# An antibody Fv against a Pseudomonas thioredoxin domain-containing protein

## The starting complex

The target is a thioredoxin domain-containing protein from Pseudomonas, and the sequence used may represent one domain of it. Every structure and effect described here is a computed prediction, with no input from binding experiments.

Target sequence: MSVITIDDETFTVEVHQSKIPVVLAFISDNKASGRMKDVLDELAQDLGGKVKVAQKKFEATGMLEKNYDVQSAPTTLLIQTETVVGQYSSDWFKNKIESSLNL

Starting Fv: VH: EVQLVESGAEVKKPGASVKVSCKASGYTFTNHFIHWVRQAPGQRLEWMGWILPYNGDTKYSQKFQDRVTITRDTSASTAYMELSSLRSEDTAIYYCARGLPPNVISLNGRSLANFHYWGQGTLVTVSS VL: QSALTQPASVSGSPGQSITISCTGTSSDVGNLDYVSWFQQHPGKAPKLMLYDVSRRPSGVSSRFSGSKSGNTASLTISGLQAEDEADYYCSSEASDNGRVFGGGTKLTVL

Computed backbone of the complex, before any changes:
Amino acid sequence: MSVITIDDETFTVEVHQSKIPVVLAFISDNKASGRMKDVLDELAQDLGGKVKVAQKKFEATGMLEKNYDVQSAPTTLLIQTETVVGQYSSDWFKNKIESSLNL
Amino acid sequence: EVQLVESGAEVKKPGASVKVSCKASGYTFTNHFIHWVRQAPGQRLEWMGWILPYNGDTKYSQKFQDRVTITRDTSASTAYMELSSLRSEDTAIYYCARGLPPNVISLNGRSLANFHYWGQGTLVTVSS
Amino acid sequence: QSALTQPASVSGSPGQSITISCTGTSSDVGNLDYVSWFQQHPGKAPKLMLYDVSRRPSGVSSRFSGSKSGNTASLTISGLQAEDEADYYCSSEASDNGRVFGGGTKLTVL
Repeated sequence: MSVITIDDETFTVEVHQSKIPVVLAFISDNKASGRMKDVLDELAQDLGGKVKVAQKKFEATGMLEKNYDVQSAPTTLLIQTETVVGQYSSDWFKNKIESSLNL
Repeated sequence: EVQLVESGAEVKKPGASVKVSCKASGYTFTNHFIHWVRQAPGQRLEWMGWILPYNGDTKYSQKFQDRVTITRDTSASTAYMELSSLRSEDTAIYYCARGLPPNVISLNGRSLANFHYWGQGTLVTVSS
Repeated sequence: QSALTQPASVSGSPGQSITISCTGTSSDVGNLDYVSWFQQHPGKAPKLMLYDVSRRPSGVSSRFSGSKSGNTASLTISGLQAEDEADYYCSSEASDNGRVFGGGTKLTVL
């Protein structure tokens, strides 16, 4: 599986209506965002089909940024709709990201 | 722009009830908790409770749970706080504030900005 | 139940730096990893100045910074200006998505 790119117009179909948990990263051109993209690629490869991995270009005035109150890039969220139960704990995802970013 | 606009000031007598509205715009109303916080003159901010507009779930602080009812109208993107059996010490400014999404966790060691947007406040005066 | 303690007041002169502390006093209040700071001018709604200990929302001056050590969070305002005169509240999240506020600190700019 590969990382998908979304925007304000595709969010509802790709994230809100997702039947599996979504890992969504808000990304810019900075170096930390580049490292996060590498982590997202690993997650998509390792967990394809069990989670959806997505990215969005960070826009301070964007609707998604306002809906999730995202103030900076990179910001990476685990989104679970009430109709979807993830198989992995949030601690597992945090540890995976921290390990991949050498934190 | 995200905005929370509250209803106008109210003057009430002891024993009455008041219902304050909070109309949200600029975001998806059902995706965030809405909190109610009050502040009596010269006093600290005091959390009263929250509602999740998606399903109507509520949680109230123990201090207010016998007198407060928080509701919403999703078609009007509006939350309401009703406080009953008013006393003079209930004279305060009542704020609504946008909380976090209930189904979202930050994964890179950063929390989301909680309570970033507030209503302008509604003065409720309780006097005989 | 409040578990966050702030000094009642602090003061400073224009151009100085000042620090306002926020100390957790109960294990039932979440630790301060997610502390927020609010500025409130008279008659106005609180304004979010910092969240997640040290992060500034868009539009907040870099003169406002935050830190945490143990059970104490700190808000530092550098280059103090007259408009910084206000009440300042720290806040933490409770496990039930509720909110706990500190007692507030009145900042006077002399």

HC and LC denote the antibody's heavy and light variable domains, each numbered sequentially rather than by an antibody scheme.

The starting design leans heavily on CDR-H3, which runs alongside a target strand. The backbones of HC Asn103, Ile105 and Leu107 hydrogen-bond to target Gln80, Leu78 and Thr76, respectively. HC Leu107 also sits in a largely hydrophobic site that includes target Val23, Leu78, Phe93 and Ile97, while HC Val104 lies against target Tyr68, Leu77 and Ile79.

A more polar patch covers a helix end and the following loop. Here HC Thr28 and His32 hydrogen-bond to target Asn67, HC Arg98 to the backbone of target Lys66, and HC His116 to target Asp69. The light chain reaches target Gln71 and Ser72.

Each variant is built from and compared with the reference, the best design up to that point.

## CDR-H3 along the target strand

The first variant has aspartate in place of HC Asn103, which rests against target Gln80 and hydrogen-bonds to its backbone. The modelled interface deteriorates sharply, and the substitution is dropped. The variant cannot be placed reliably on the target, so its contacts are unknown. Aspartate has nearly the shape of asparagine but lacks its side-chain hydrogen-bond donor, and its negative charge may be unwelcome near target Glu82.

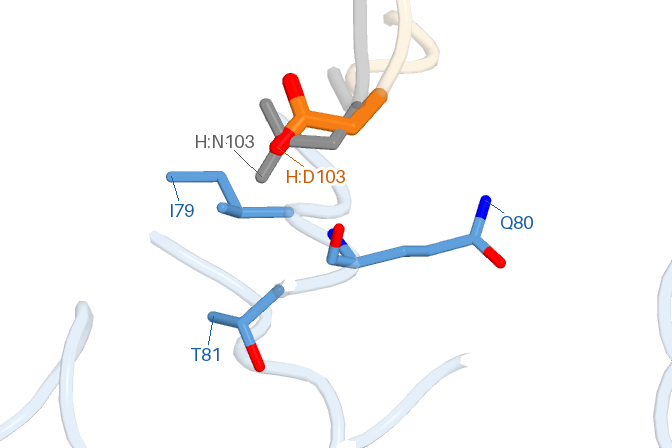
Aspartate in place of HC Asn103 near target Ile79, Gln80 and Thr81, with the old side chain in gray, the new one in orange and target residues in blue. Throughout, dashed lines are the polar contacts of just the one model drawn; the discussion ignores those that don't recur across predictions.

Next comes threonine in place of HC Ile105, which pairs with the backbone of target Leu78 and touches target Ser90. The modelled interface improves, and this variant becomes the reference. Threonine keeps the backbone bond and now lies against target Leu78, although contacts with target Met36, Leu77 and Gln71 are lost elsewhere. The contacts alone do not explain the gain. Threonine may preserve the beta-branching that suits a strand while fitting a partly polar environment better.

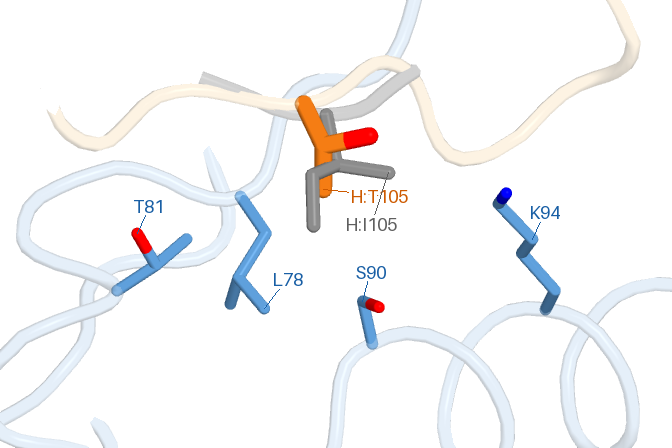
Threonine in place of HC Ile105, with target Leu78, Thr81, Ser90 and Lys94.

The following variant carries valine in place of HC Ser106, which only grazes target Thr76, Leu77 and Lys94. The modelled interface is essentially unchanged, so serine stays. Valine settles against target Leu77, while HC Asn103 reaches target Thr81 and HC Asn108 regains target Met36. The hydrophobic pairing is chemically reasonable, but it brings no clear benefit in this reference.

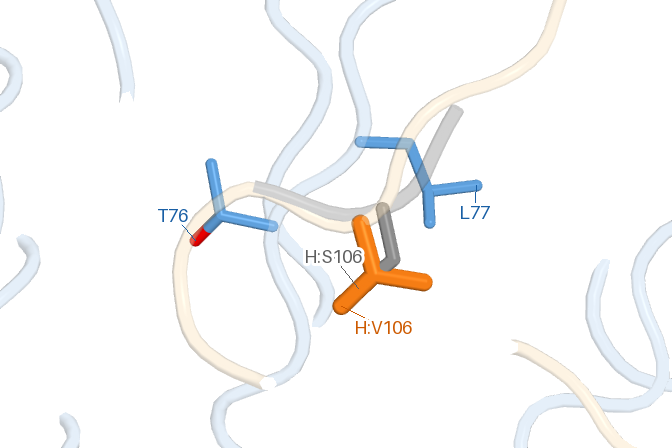
Valine in place of HC Ser106, beside target Thr76 and Leu77.

## The polar patch from Lys66 to Gln71

Arginine is tested in place of HC His116, which in the current reference makes only slight contact with target Asp69. The modelled interface deteriorates, and histidine is retained. Arginine does form a salt bridge with target Asp69, and LC Ser58 gains a hydrogen bond to target Gln71, so the contacts do not account for the result. In these surroundings, the ion pair may not repay the cost of ordering and desolvating a long, charged side chain.

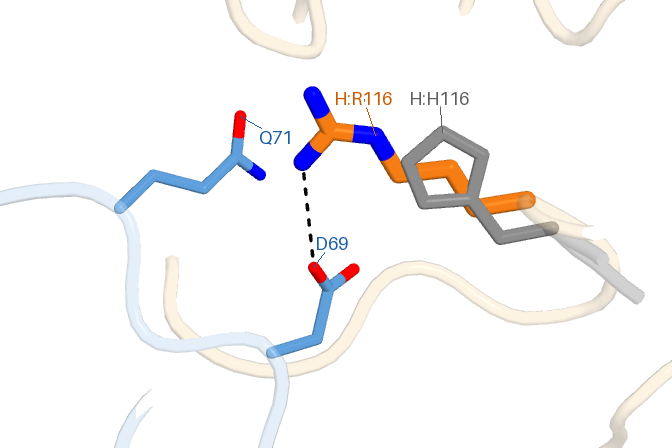
Arginine in place of HC His116, with target Asp69 and Gln71.

In CDR-H1, threonine takes the place of HC Asn31, which in this reference touches target Asn67 and hydrogen-bonds to its backbone. Little changes in the quality of the modelled interface, and the reference stands. Threonine scarcely reaches target Asn67, and HC Thr28 loses a hydrogen bond to it, but HC Tyr27 and Arg98 make new contacts with that residue. The neighbours appear to compensate for the loss.

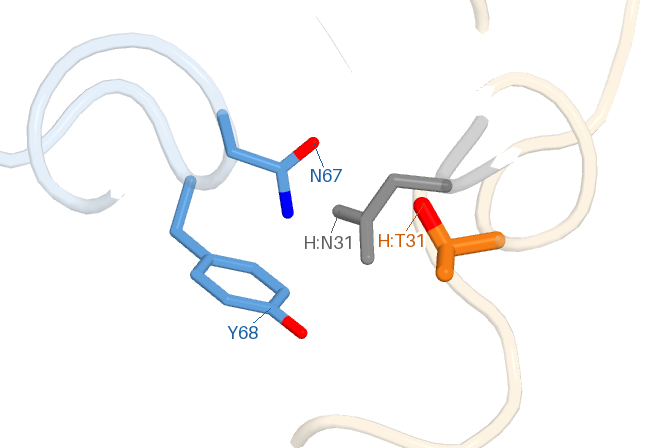
Threonine in place of HC Asn31, near target Asn67 and Tyr68.

On the light chain, glycine is placed at LC Ser58, whose backbone hydrogen-bonds to target Gln71. The result is a deterioration of the modelled interface, so serine is kept. The backbone bond survives, leaving no obvious explanation in the contacts. Glycine may make the segment more flexible, and it removes a hydroxyl that could also engage the glutamine.

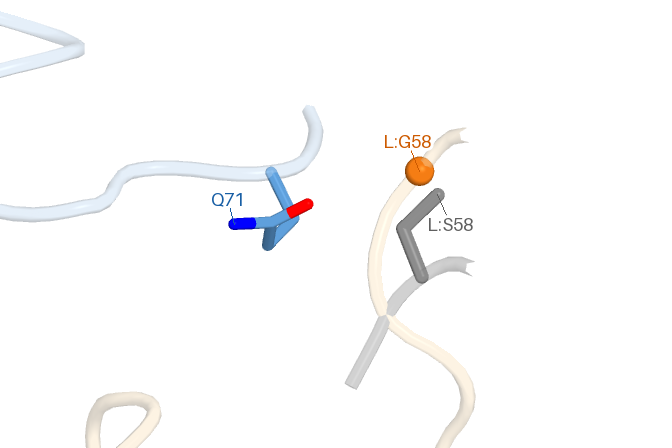
Glycine in place of LC Ser58, next to target Gln71.

One variant combines asparagine in place of HC His32, proline in place of HC Arg110 and arginine in place of HC His116. His32 touches target Asn67 and bonds to its backbone, whereas Arg110 and His116 only brush target Gln71 and Asp69, respectively. Together they improve the modelled interface, and all three enter the reference.

HC Asn32 keeps the backbone bond, HC Pro110 makes no lasting target contact, and HC Arg116 lies against target Asp69 in a salt bridge. HC Asn108 gains a backbone pairing with target Thr76 and contact with target Met36, while HC Asn31 loses its bond to target Asn67 and HC Val104 leaves target Ile79. Proline could help by stiffening CDR-H3, but no single substitution can be credited. Arg116 was unfavorable alone, so either its effect depends on context or the others outweigh it.

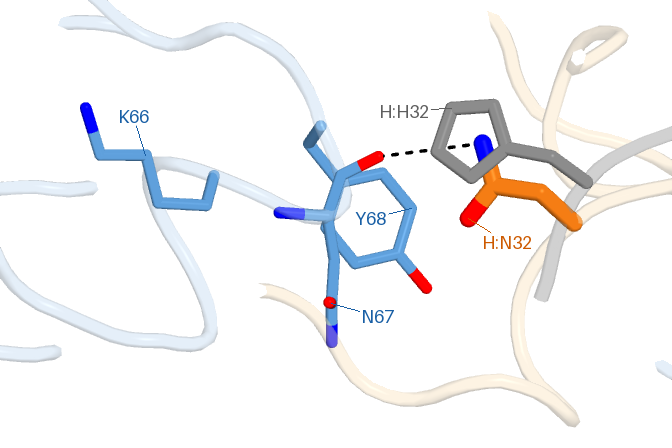
Asparagine in place of HC His32, with target Lys66, Asn67 and Tyr68.

Phenylalanine is then tried in place of HC Asn32, the residue bonded to the backbone of target Asn67. The modelled interface deteriorates greatly, and asparagine remains. The ring touches target Asn67 but cannot replace the hydrogen bond, and HC Asn31 loses its own contact there. A bulky nonpolar group probably fits this polar site poorly.

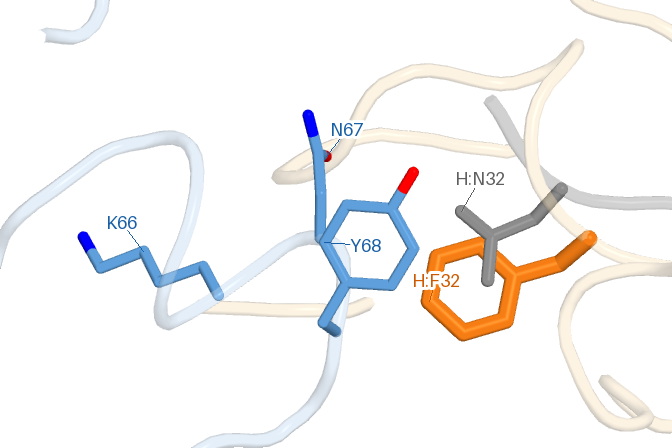
Phenylalanine in place of HC Asn32, with target Lys66, Asn67 and Tyr68.

## CDR-H1 and neighbouring loops

Another variant has isoleucine in place of HC Tyr27, threonine in place of HC Asn31 and aspartate in place of HC Tyr117. The original residues lie against target Lys66, against target Asn67 and lightly on target Asp69, respectively. A large deterioration of the modelled interface follows, and none of the substitutions is kept. HC Ile27 and Thr31 make only glancing contacts, HC Asp117 has no stable target partner, and HC Asn32 loses its hydrogen bond. Loss of the ring at position 27 and repulsion from target Asp69 are both plausible causes, but this variant cannot separate them.

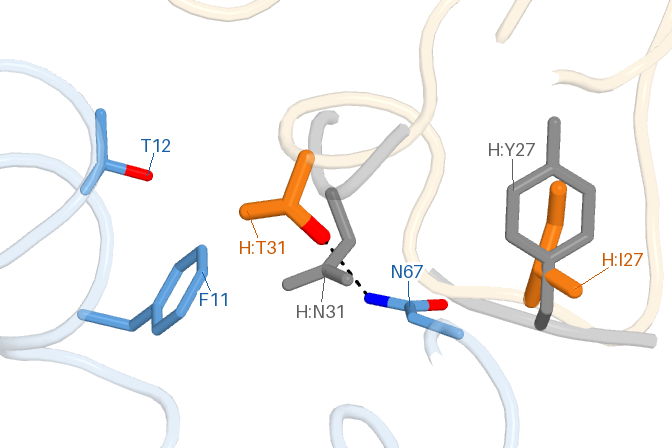
Threonine in place of HC Asn31 and isoleucine in place of HC Tyr27, with the old binder overlaid on the new pose near target Phe11, Thr12 and Asn67.

Arginine in place of HC Tyr27 changes only the residue lying against target Lys66. The modelled interface deteriorates severely, so tyrosine stays. No dependable binding arrangement is predicted. Arginine would put a positive charge near the lysine, and, like isoleucine, it removes an aromatic ring that may support the shape of CDR-H1.

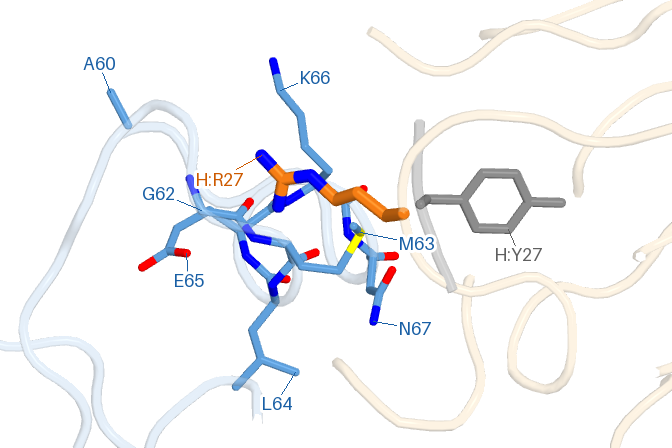
Arginine in place of HC Tyr27, with the variant overlaid on the earlier design's pose near target Met63, Lys66 and Asn67.

In CDR-H2, tyrosine stands in place of HC Leu52, which has no persistent contact with the target. The modelled interface holds about level, and leucine is retained. Tyrosine just reaches target His16, and HC Leu112 gains contact with target Leu77. Position 52 seems too peripheral for the larger side chain to add much.

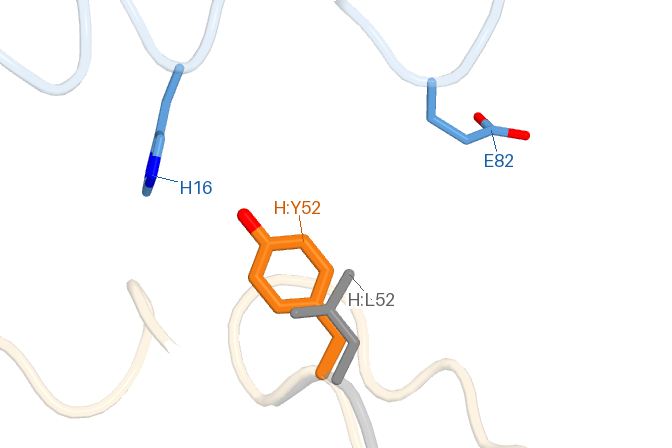
Tyrosine in place of HC Leu52, with target His16 and Glu82.

The next variant puts arginine in place of HC Asn32, again altering the residue bonded to the backbone of target Asn67. Here the modelled interface deteriorates, and the reference is kept. Arginine preserves that bond and forms a salt bridge with target Asp69. HC Arg98 also pairs with this aspartate, while HC Arg116 loses it. The arginines probably compete for the same carboxylate, crowding positive charge into a small space.

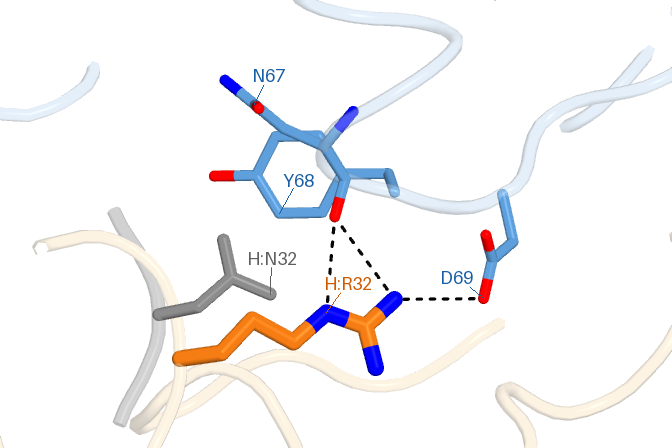
Arginine in place of HC Asn32, with target Asn67, Tyr68 and Asp69.

## Across the strand and the polar patch

Valine in place of HC Ser106 is now tested in the reference containing HC Asn32, Pro110 and Arg116. Serine still only skims target Thr76, Leu77 and Lys94. This time the modelled interface improves, and valine is carried forward. It lies against target Leu77 as before, and HC Tyr27 gains contact with target Asn67. Since the local contact is the same as in the neutral case, the benefit seems to depend on the intervening substitutions, perhaps through the conformation of CDR-H3.

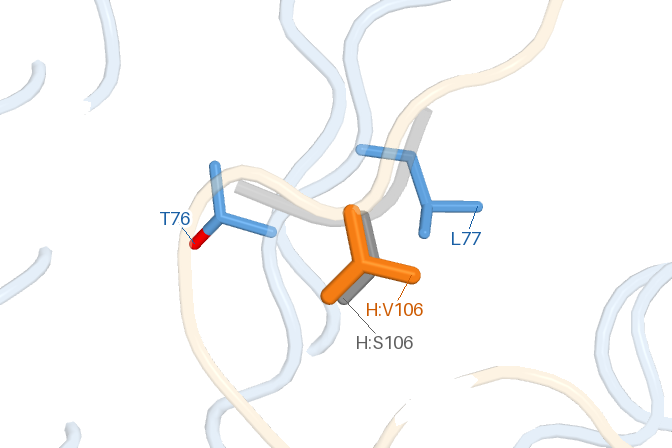
Valine in place of HC Ser106, with target Thr76 and Leu77.

A further variant has threonine in place of HC Tyr27, glycine in place of HC Asn103 and tyrosine in place of HC Val104. Tyr27 touches target Lys66 and Asn67, Asn103 lies against target Gln80 and pairs with its backbone, and Val104 touches target Tyr68 and Leu77. The modelled interface deteriorates markedly, and the set is discarded. HC Gly103 keeps only the backbone pairing, HC Thr27 and Tyr104 make marginal contacts, and HC Tyr117 loses a hydrogen bond to target Asp69. Packing loosens in both patches, so the loss cannot be assigned to one position.

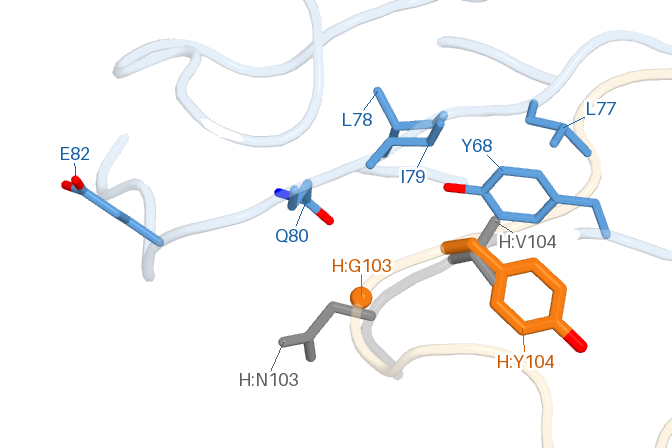
Glycine in place of HC Asn103 and tyrosine in place of HC Val104, with target Tyr68, Leu77, Ile79 and Gln80.

Serine in place of HC Asn32 shortens the side chain that bonds to the backbone of target Asn67. The modelled interface neither gains nor loses appreciably, and asparagine stays. Serine hardly reaches the target, but HC Asn31 takes over the backbone bond. This handover may explain why a small polar residue is tolerated where phenylalanine and arginine are not.

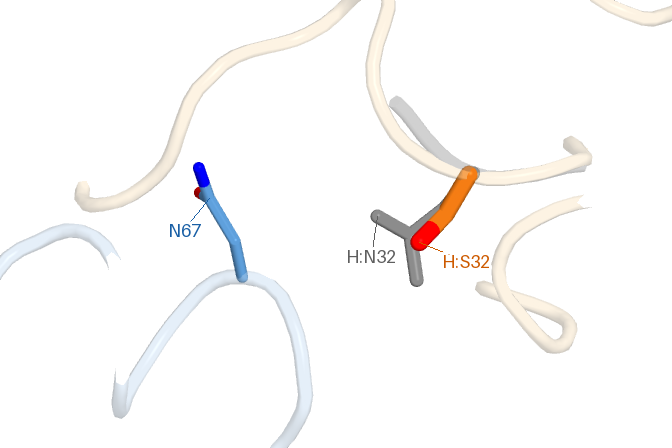
Serine in place of HC Asn32, beside target Asn67.

Threonine in place of HC Asn31 is also combined with tyrosine in place of HC Pro102 and phenylalanine in place of HC Leu112. Asn31 touches target Asn67, Pro102 has no consistent target contact, and Leu112 touches target Tyr68. The modelled interface remains much the same, so the reference is unchanged. HC Thr31 extends to target Tyr68, HC Tyr102 hydrogen-bonds to target Glu82, HC Phe112 adds target Leu77, and HC Asn103 gains bonds to target Gln80 and Thr81. The richer contacts bring no net gain, possibly because removing proline costs the loop some rigidity.

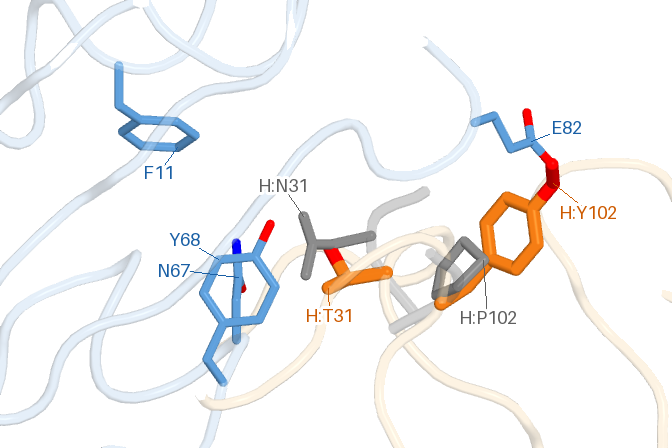
Threonine in place of HC Asn31 and tyrosine in place of HC Pro102, with target Phe11, Asn67, Tyr68 and Glu82.

## The resulting complex

The best design overall carries HC Asn32, Thr105, Val106, Pro110 and Arg116, with the light chain unchanged. Its modelled interface is greatly improved over the start and is predicted with confidence.

Final Fv: VH: EVQLVESGAEVKKPGASVKVSCKASGYTFTNNFIHWVRQAPGQRLEWMGWILPYNGDTKYSQKFQDRVTITRDTSASTAYMELSSLRSEDTAIYYCARGLPPNVTVLNGPSLANFRYWGQGTLVTVSS VL: QSALTQPASVSGSPGQSITISCTGTSSDVGNLDYVSWFQQHPGKAPKLMLYDVSRRPSGVSSRFSGSKSGNTASLTISGLQAEDEADYYCSSEASDNGRVFGGGTKLTVL

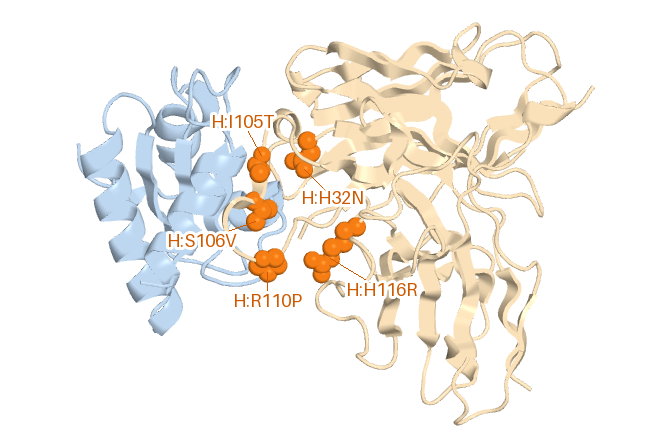
The whole final complex, with the target in pale blue, the binder in pale orange and side chains that differ from the start as orange spheres.

## What this target wants from a binder

The predictions favor a CDR-H3 that pairs backbone to backbone with target Thr76, Leu78 and Gln80. Along it, they favor neutral asparagine at HC 103 and compact beta-branched residues at HC 104 to 106: valine against target Tyr68 and Leu77, threonine near Ser90, and, in a suitable background, another valine against Leu77. HC Leu107 fills the hydrophobic site around target Val23, Phe93 and Ile97, although its importance is inferred from contacts alone because it is never varied.

At the polar patch, the predictions favor tyrosine at HC 27 against target Lys66, a small polar residue at HC 32 beside target Asn67, and serine over glycine at LC 58 beside target Gln71. Arginine at HC 116 pairs with target Asp69, but features in an improvement only alongside HC Asn32 and Pro110.

The predictions disfavor aspartate at HC 103, phenylalanine or arginine at HC 32, and every tested variant that removes HC Tyr27. Added contacts and salt bridges do not reliably improve the modelled interface, so each substitution is best judged in the design that will carry it.